The target is the ribonuclease P protein component from Ferrimicrobium.

Target sequence: MIELRSLRTRAEFAEVFAHGTRWRADYVNVVFLIDGETSADFGPPGVARLGIAVSRRFGNAVQRNTFRRRVRDAVRYSNLPAGGYFISPRRDSDAITFAGLKGDITRLSVEGLRCGLKKVT

Starting antibody Fv, with VH and VL each numbered sequentially: VH: EVQLVQSGAEVKKPGSSVKVSCKASGGDDDLYLISWVRQAPGQGLEWMGAILPILDMTNYAQKFQGRVTITADESTSTAYMELSSLRSEDTAVYYCARDGSTLTHLAYWGQGTLVTVSS VL: NFMLTQPHSVSESPGKTVTISCTRSSGSIRRKYLQWYQQRPGSAPTTVIYEGTKRPSGVPDRFSGSIDSSSNSASLTISGLKTEDEADYYCQSFDSKDNELIFGGGTKLTVL

Predicted complex (target, then binder):
């Protein structure tokens, strides 16, 4: 289980969206930036920071909050490298399972580690 | 496929405002930016600002700060650019554009909207 | 903001090769944020090169892009020129200090 924070400031949003990597999984779209990936770092070091963006067209308030809760749970019990992450659904609410989200987050952890290692080497 | 369709041409008087719309369709990614870019007759491309509609986050070019307002209606997938205190040098084609593989690449463009400012 | 400087115009004969330069005035030019757009009269721009060297689907492989860190510049190279390549070409990058997209001044390509 990792320490998880919400992305909160306009500067954090701007940094991730300006410099981040767009990544597509089975059930989510992601924009992420690993700490130290650019010369301009943001947020406290050593933690994953998460923003979850859900369109009103995704579903009603219950469906949107269910997606947010499931993503947070999947991330909390993952090995996401320290960095900023924006995550949104790319399927309709009824086509997304918690097992699918966990699979997507596991693959995101691998991709994030790969990106961090490229900066060192 | 992502498509961007803009509102029609407008003729405006100096000192007034104009609001151009840009409706996005297609695609399966809600994490996108809509930029506004203008081009005066015979001139180059000039970025005005952008919005991330799903989070209602905006960023404006310093040149246009205070005169441009970019908004979005996430439920209709429509972005808007409003330019106030119009002058004759604001006569231009105004484009909306959406990001691609990186958030700084303008991969998809609307057809453009001619705004003519004349007395 | 930095500037991206392009030649005002270039010309070359059909079948030949032309190179259009794009020089960044301050700060290092970065491949990830470097695009080239083609614009024909009366039309919106379209991408011919993104991320410095990549071609979108549908763009012929006679279009290529390169980065030269030592001169702080990017180049768009078009080989086997065709009359349909006659257009304006813009490079574009990103100013991370001010979070702005920056366009070059544009280059008019004439195919004689």
């Amino acid at each position: 289980m990792i320490e998880l924070r919400s992305l909160r400031t306009r500067a954090e949003f701007a940094e991730v969206f300006a410099h981040g990597t767009r990544w597509r999984a089975d059930y989510v779209n992601v924009v992420f930036l690993i700490d130290g990936e650019t010369s301009a770092d943001f947020g406290p070091p050593g933690v994953a920071r998460l923003g979850i963006a859900v369109s009103r067209r995704f579903g009603n308030a219950v469906q949107r909050n269910t997606f947010r809760r499931r993503v947070r749970d999947a991330v909390r019990y993952s090995n996401l490298p320290a960095g900023g992450y924006f995550i949104s659904p790319r399927r309709d609410s009824d086509a997304i399972t918690f097992a699918g989200l966990k699979g997507d987050i596991t693959r995101l952890s691998v991709e994030g580690l790969r990106c961090g290692l490229k900066k060192v080497t | 496929e992502v498509q961007l369709v803009q509102s029609g041409a407008e003729v405006k008087k100096p000192g007034s405002s104009v609001k151009v719309s840009c409706k996005a369709s297609g695609g399966d990614d809600d994490l996108y930016l809509i930029s506004w870019v203008r081009q005066a007759p015979g001139q180059g491309l000039e970025w005005m600002g952008a919005i991330l509609p799903i989070l209602d986050m905006t960023n404006y070019a310093q040149k246009f700060q205070g005169r441009v307002t970019i908004t979005a209606d996430e439920s209709t997938s429509t972005a808007y650019m409003e330019l106030s205190s119009l002058r004759s040098e604001d006569t231009a084609v105004y484009y909306c554009a959406r990001d691609g593989s990186t958030l700084t690449h303008l991969a998809y463009w609307g057809q453009g909207t001619l705004v003519t400012v004349s007395s | 903001n930095f500037m991206l400087t392009q030649p005002h115009s270039v010309s070359e004969s059909p079948g030949k090769t032309v190179t259009i330069s794009c020089t960044r005035s301050s700060g290092s030019i970065r491949r990830k944020y470097l695009q080239w757009y083609q614009q024909r009269p009366g039309s919106a721009p379209t991408t011919v090169i993104y991320e410095g060297t990549k071609r979108p689907s549908g763009v012929p492989d006679r279009f290529s892009g390169s980065i030269d860190s030592s001169s702080n510049s990017a180049s768009l190279t078009i080989s086997g020129l065709k009359t349909e390549d006659e257009a304006d070409y813009y490079c574009q990058s990103f100013d991370s200090k001010d979070n702005e997209l920056i366009f070059g001044g544009g280059t008019k390509l004439t195919v004689l």

All structures here are computer models, and the binding outcomes are predicted from them rather than measured.

Problem: VH Leu31 in CDR-H1 rests against target Phe17, Val30, Val31, Phe86, Ile87 and Ser88, with a backbone hydrogen bond to Arg22. VH Asp99 in CDR-H3 forms a salt bridge with that same arginine. What does VH L31T + VH D99N do?

Solution: It is predicted to weaken binding greatly, so the starting design remains the current lead. The mutant cannot be placed reliably on the target. Lost hydrophobic bulk and lost negative charge are both plausible causes.

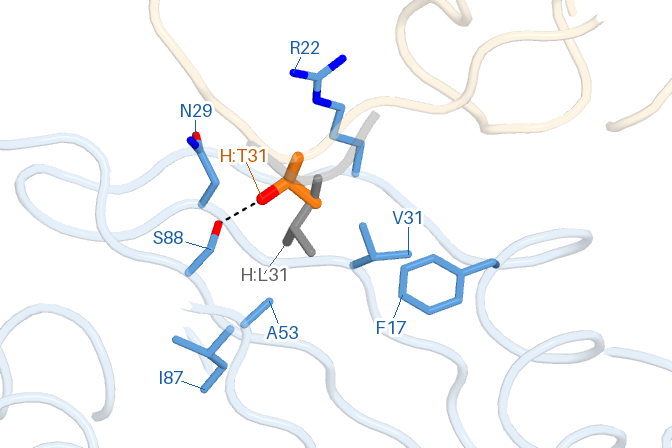
VH L31T, with the old side chain gray, the new one orange, and target residues including Phe17, Arg22 and Val31 blue. Throughout, dashed lines are the polar contacts of just the one model drawn; a bond that most other predictions lack is treated as absent in the text.

Problem: VH Met57 in CDR-H2 lies against target Arg10 and Phe13. How does VH M57L fare?

Solution: It scores below the current lead and is dropped. Its modeled position is uncertain, so a poorer fit of branched leucine in this particular background is only a guess.

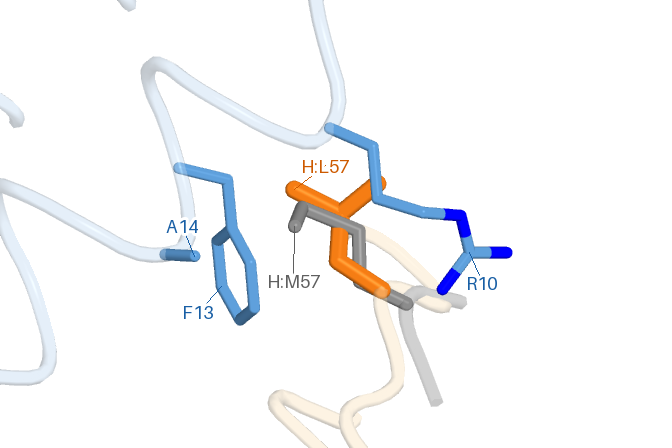
VH M57L with target Arg10, Phe13 and Ala14.

Problem: VH Asp30 in CDR-H1 pairs with target Arg57, and VL Lys32 in CDR-L1 hydrogen-bonds to the backbone of target His19. What follows from VH D30I + VL K32H?

Solution: The pair is expected to hurt and is not kept. No dependable complex emerges. Isoleucine cannot form the salt bridge and histidine has less reach than lysine, so either could be responsible.

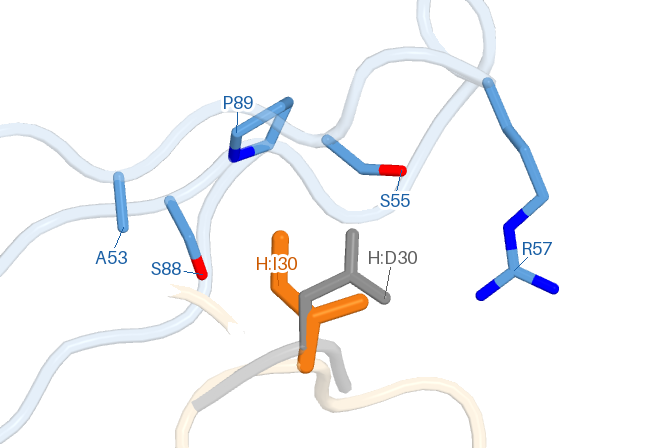
VH D30I with target Ser55, Arg57 and Ser88.

Problem: VH Asp99 pairs with target Arg22, while VL Lys32 bonds to the target's His19 backbone. How does VH D99W + VL K32S compare?

Solution: This mutant is expected to be a far weaker binder and is discarded. Its placement is also unclear. A bulky, uncharged ring in place of the acid may be costly, as may shortening the lysine to serine.

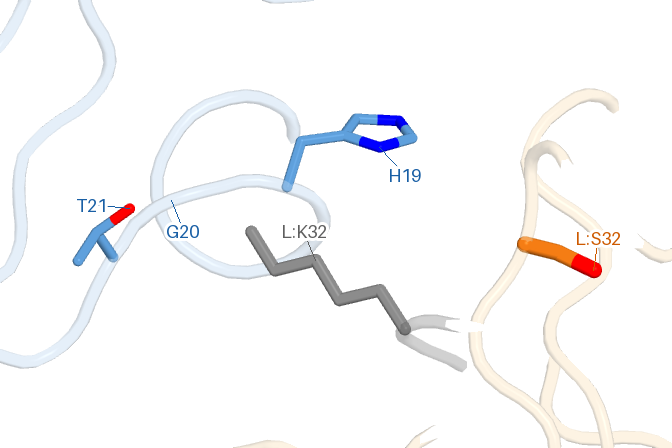
VL K32S, laid onto the earlier design's pose, with target His19, Gly20 and Thr21.

Problem: VH Leu52 in CDR-H2 contacts target Phe17, and VL Asn99 in CDR-L3 only grazes target Ala14 and Ala18. What is the effect of VH L52V + VL N99K?

Solution: The pair is predicted to strengthen binding, and this mutant becomes the current lead. The valine still meets target Phe17, while the lysine lies on target Ala14 and forms a salt bridge with Glu15. VH Leu55 and VH Met57 now reach Phe17 too, the methionine leaving target Arg10. The new charge pair is a likely contributor, though the two changes are not separated here.

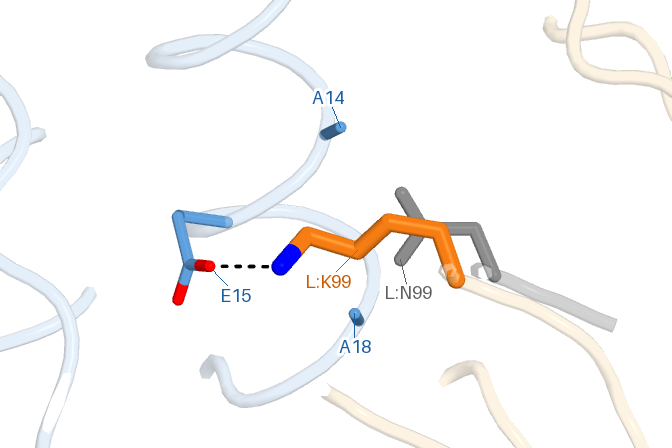
VL N99K with target Ala14, Glu15 and Ala18.

Problem: VL Phe94 in CDR-L3 presses on target Ala18 and His19 at the end of a helix. What happens with VL F94L?

Solution: It scores far above the current lead and is carried forward. Leucine only brushes those two residues, but VH Leu31 regains contact with target Phe17, and VH Leu55 adds a backbone hydrogen bond to target Arg10. Removing the ring may let the rest of the antibody settle more closely.

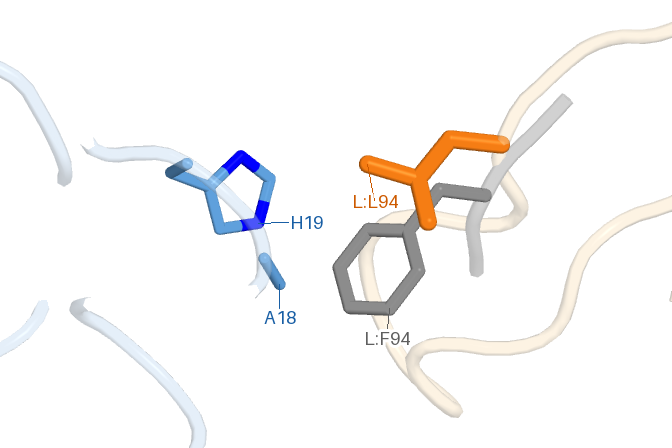
VL F94L with target Ala18 and His19.

Problem: VH Met57 now touches target Phe13, Ala14 and Phe17, whereas VL Arg30 in CDR-L1 has no lasting target contact. How does VH M57S + VL R30S fare?

Solution: Predicted binding is about the same, and the current lead stays. VH Ser57 retains only target Phe13, and VL Ser30 remains uninvolved. VH Leu55 loses its bond to target Arg10, and VH Asp28 its packing against target Arg90. These contacts appear dispensable here.

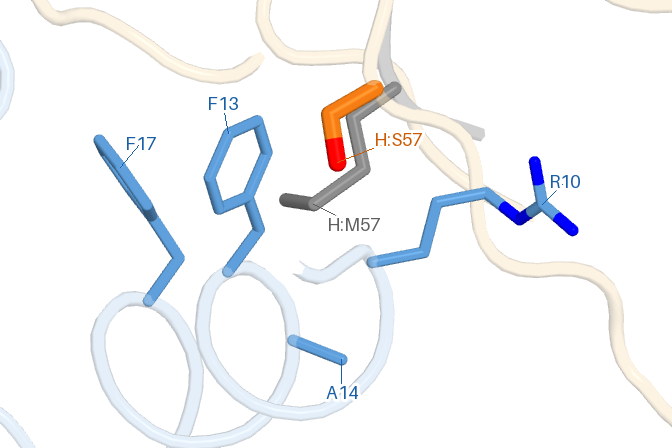
VH M57S with target Arg10, Phe13, Ala14 and Phe17.

Problem: With VH Met57 against target Phe13, Ala14 and Phe17, what does VH M57L do in the current lead?

Solution: This time it scores about level and is not adopted. Leucine keeps both phenylalanine contacts, and VH Asp56 gains a backbone hydrogen bond to target Arg10. The same change was expected to hurt the starting design, so its effect seems to depend on the surrounding interface.

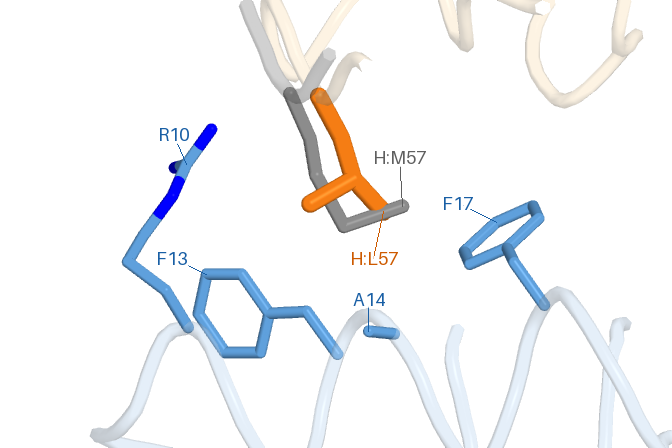
VH M57L with target Arg10, Phe13, Ala14 and Phe17.

Problem: VL Lys99 runs along target Ala14, Glu15 and Ala18, forming a salt bridge with the glutamate. What does VL K99W do?

Solution: It is predicted to weaken binding sharply, so lysine stays. Tryptophan contacts only target Ala18. VH Asn59 gains a hydrogen bond to target Arg10, but VH Leu31, Leu55 and Met57 lose contacts with target Phe17, Arg10 and Ala14, respectively. This helix face probably suits a slender, positive side chain that can cross the alanines and reach Glu15.

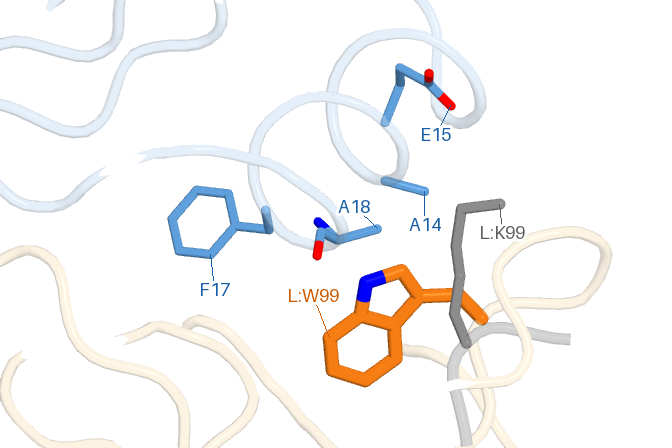
VL K99W with target Ala14, Glu15, Phe17 and Ala18.

Problem: VL Arg30 makes no consistent contact with the target. What comes of removing its side chain with VL R30G?

Solution: Little difference is expected, and the current lead stands. Glycine has no regular partner either. VL Ser96 gains a backbone hydrogen bond to target His19 while VH Asp30 loses its salt bridge to target Arg57, shifts that may offset each other.

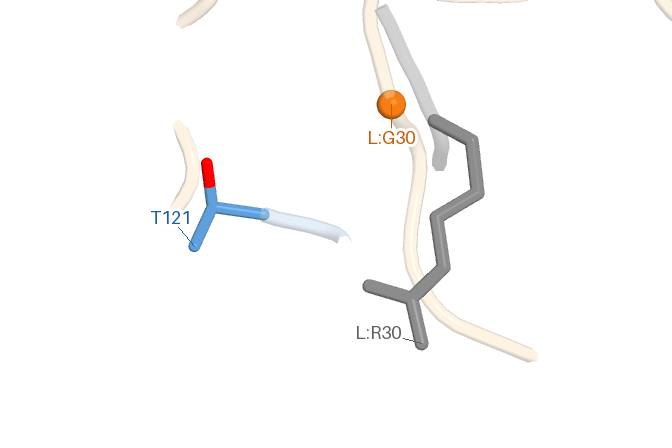
VL R30G with target Thr121.

Problem: VH Thr104 in CDR-H3 makes only glancing contact with target Ala18. How does VH T104F compare?

Solution: The mutant is expected to be a weaker binder and is set aside. The ring reaches target His19, but VH Leu31 loses contact with target Phe17. As with VL Phe94, an aromatic group at this helix end may disturb packing elsewhere.

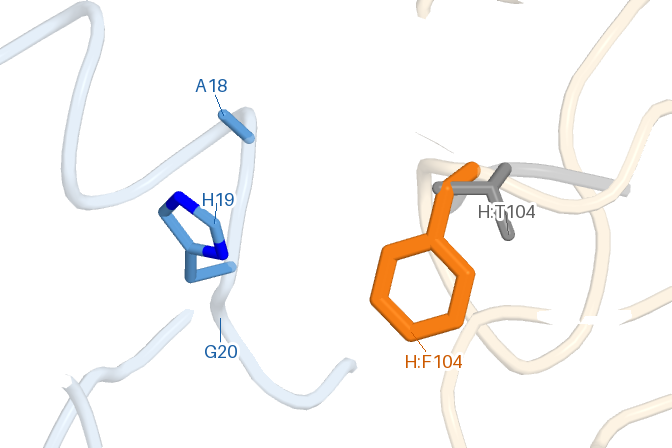
VH T104F with target Ala18, His19 and Gly20.

Problem: VH Tyr32 in CDR-H1 just skims target Arg22. What is the effect of VH Y32N?

Solution: It scores much like the current lead and is not retained. Asparagine makes similarly faint contact, suggesting that the ring contributes little.

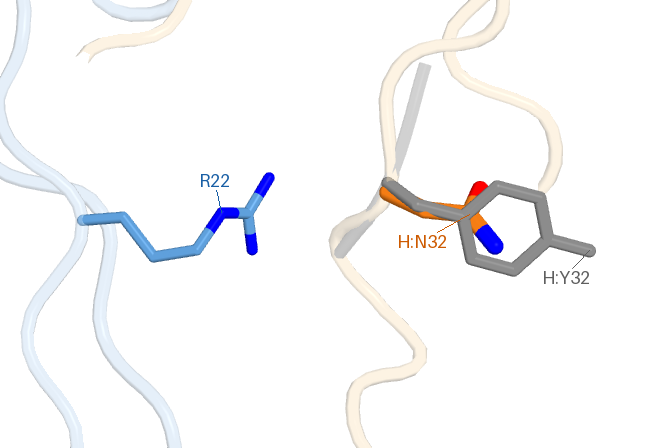
VH Y32N with target Arg22.

Problem: VH Leu103 in CDR-H3 sits against target Phe17, Gly20 and Val31, while VL Arg30 has no regular partner. What does VH L103P + VL R30N do?

Solution: The pair is expected neither to help nor to hurt appreciably, leaving the current lead in place. Proline keeps only the target Phe17 contact, and the asparagine stays unengaged. Touching that ring may be enough at VH position 103.

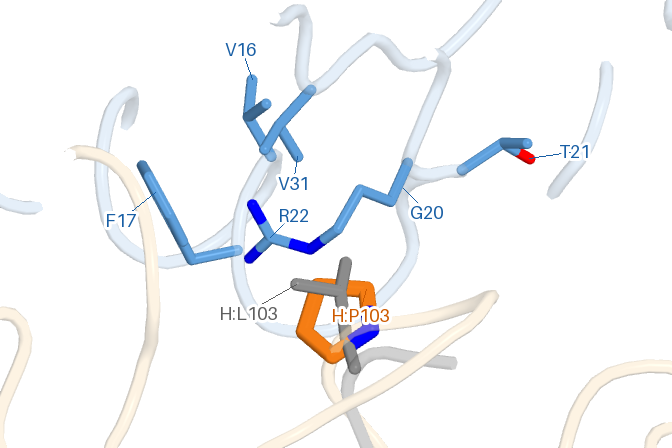
VH L103P with target Phe17, Gly20 and Val31.

Problem: VH Leu103 contacts target Phe17, Gly20 and Val31, and VL Lys32 bonds to the target's His19 backbone. How does VH L103M + VL K32N fare?

Solution: It scores far below the current lead and is rejected. Methionine meets target Phe17, Arg22 and Val31, but asparagine hardly reaches His19. The backbone bond to target Arg10 shifts from VH Leu55 to VH Thr58, and some packing against target Ala14 and Arg90 disappears. Losing the lysine's hydrogen bond is the likelier cause, since every mutant replacing VL Lys32 scores lower, although none changes it alone.

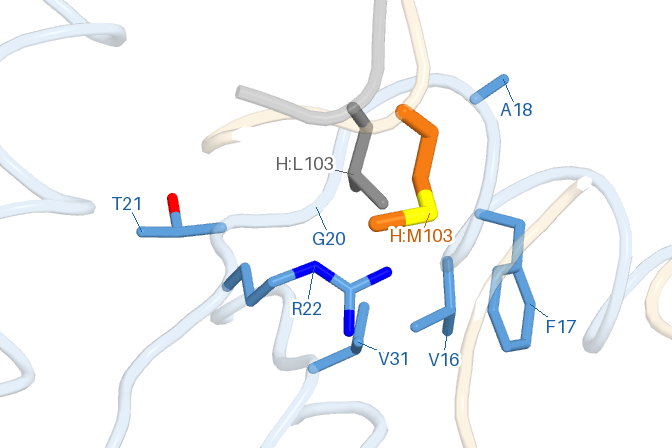
VH L103M with target Phe17, Gly20, Arg22 and Val31.

Problem: Neither VL Arg30 nor VL Leu101 in CDR-L3 steadily touches the target. What follows from VL R30D + VL L101W?

Solution: Predicted binding hardly moves, and neither change is kept. Both new residues remain unengaged. VH Val52 and Leu103 gain contacts with target Phe13 and Arg22, respectively, perhaps balancing losses at target Arg10, Ala14 and Arg90.

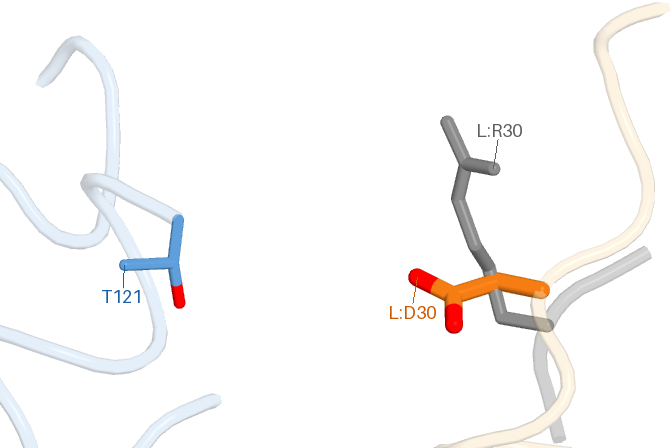
VL R30D with target Thr121.

Problem: VH Leu33 in CDR-H1 leans on target Phe17. What does VH L33I do?

Solution: The change is expected to help, and the mutant becomes the current lead. Isoleucine touches the same ring, so the contacts do not explain the gain. Its branching nearer the backbone might subtly improve the fit.

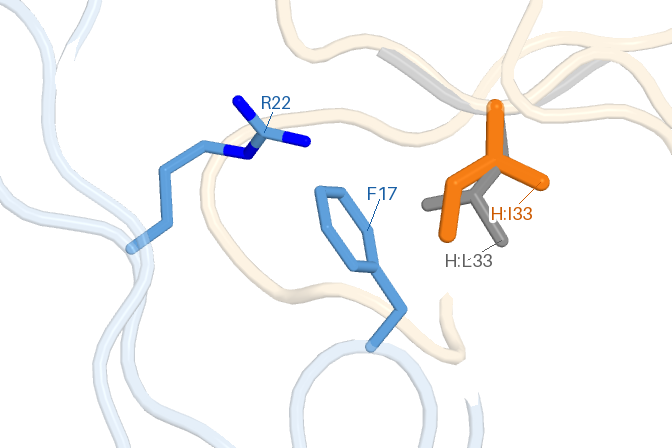
VH L33I with target Phe17 and Arg22.

The best design overall carries VH L33I + VH L52V + VL F94L + VL N99K. Its interface is modeled with confidence, and it is expected to be a far stronger binder than the starting design.

Final sequence: VH: EVQLVQSGAEVKKPGSSVKVSCKASGGDDDLYIISWVRQAPGQGLEWMGAIVPILDMTNYAQKFQGRVTITADESTSTAYMELSSLRSEDTAVYYCARDGSTLTHLAYWGQGTLVTVSS VL: NFMLTQPHSVSESPGKTVTISCTRSSGSIRRKYLQWYQQRPGSAPTTVIYEGTKRPSGVPDRFSGSIDSSSNSASLTISGLKTEDEADYYCQSLDSKDKELIFGGGTKLTVL

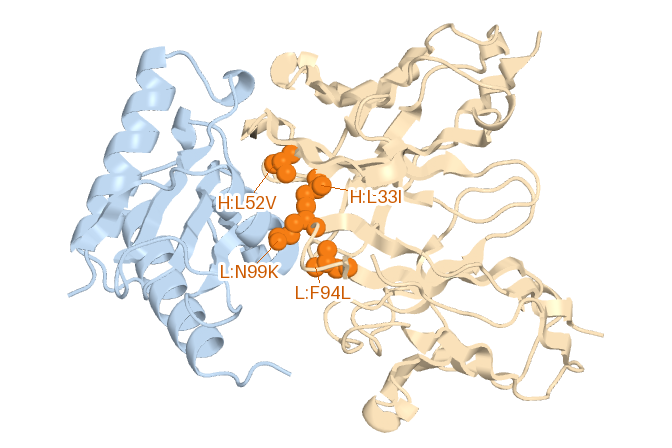
The whole final complex, with the target pale blue, the binder pale orange and side chains that differ from the start as orange spheres.

The predictions favor a hydrophobic core around target Phe17, Val31 and Phe86, supplied by aliphatic VH Leu31, Ile33, Val52, Leu55 and Leu103. VH Ile54 extends the packing to target Ala53, Val54 and Ser55.

Around this core they favor complementary charges. VH Asp29 and Asp99 meet target Arg22, VH Asp28 meets target Arg24 and Arg90, and VH Asp30 and Glu74 meet target Arg57, though none of these acids is tested alone. Long, positive side chains suit VL position 99, facing target Glu15, and probably VL position 32, which reaches the target's His19 backbone.

VL position 30 and VH position 32 appear tolerant, as does VH position 57 in the later background. The predictions argue against replacing either VL lysine, or giving up VH Leu31 and Asp99 together. Beside target Ala18 and His19, they favor leucine at VL position 94 and threonine at VH position 104 over phenylalanine, even though the ring makes more local contact.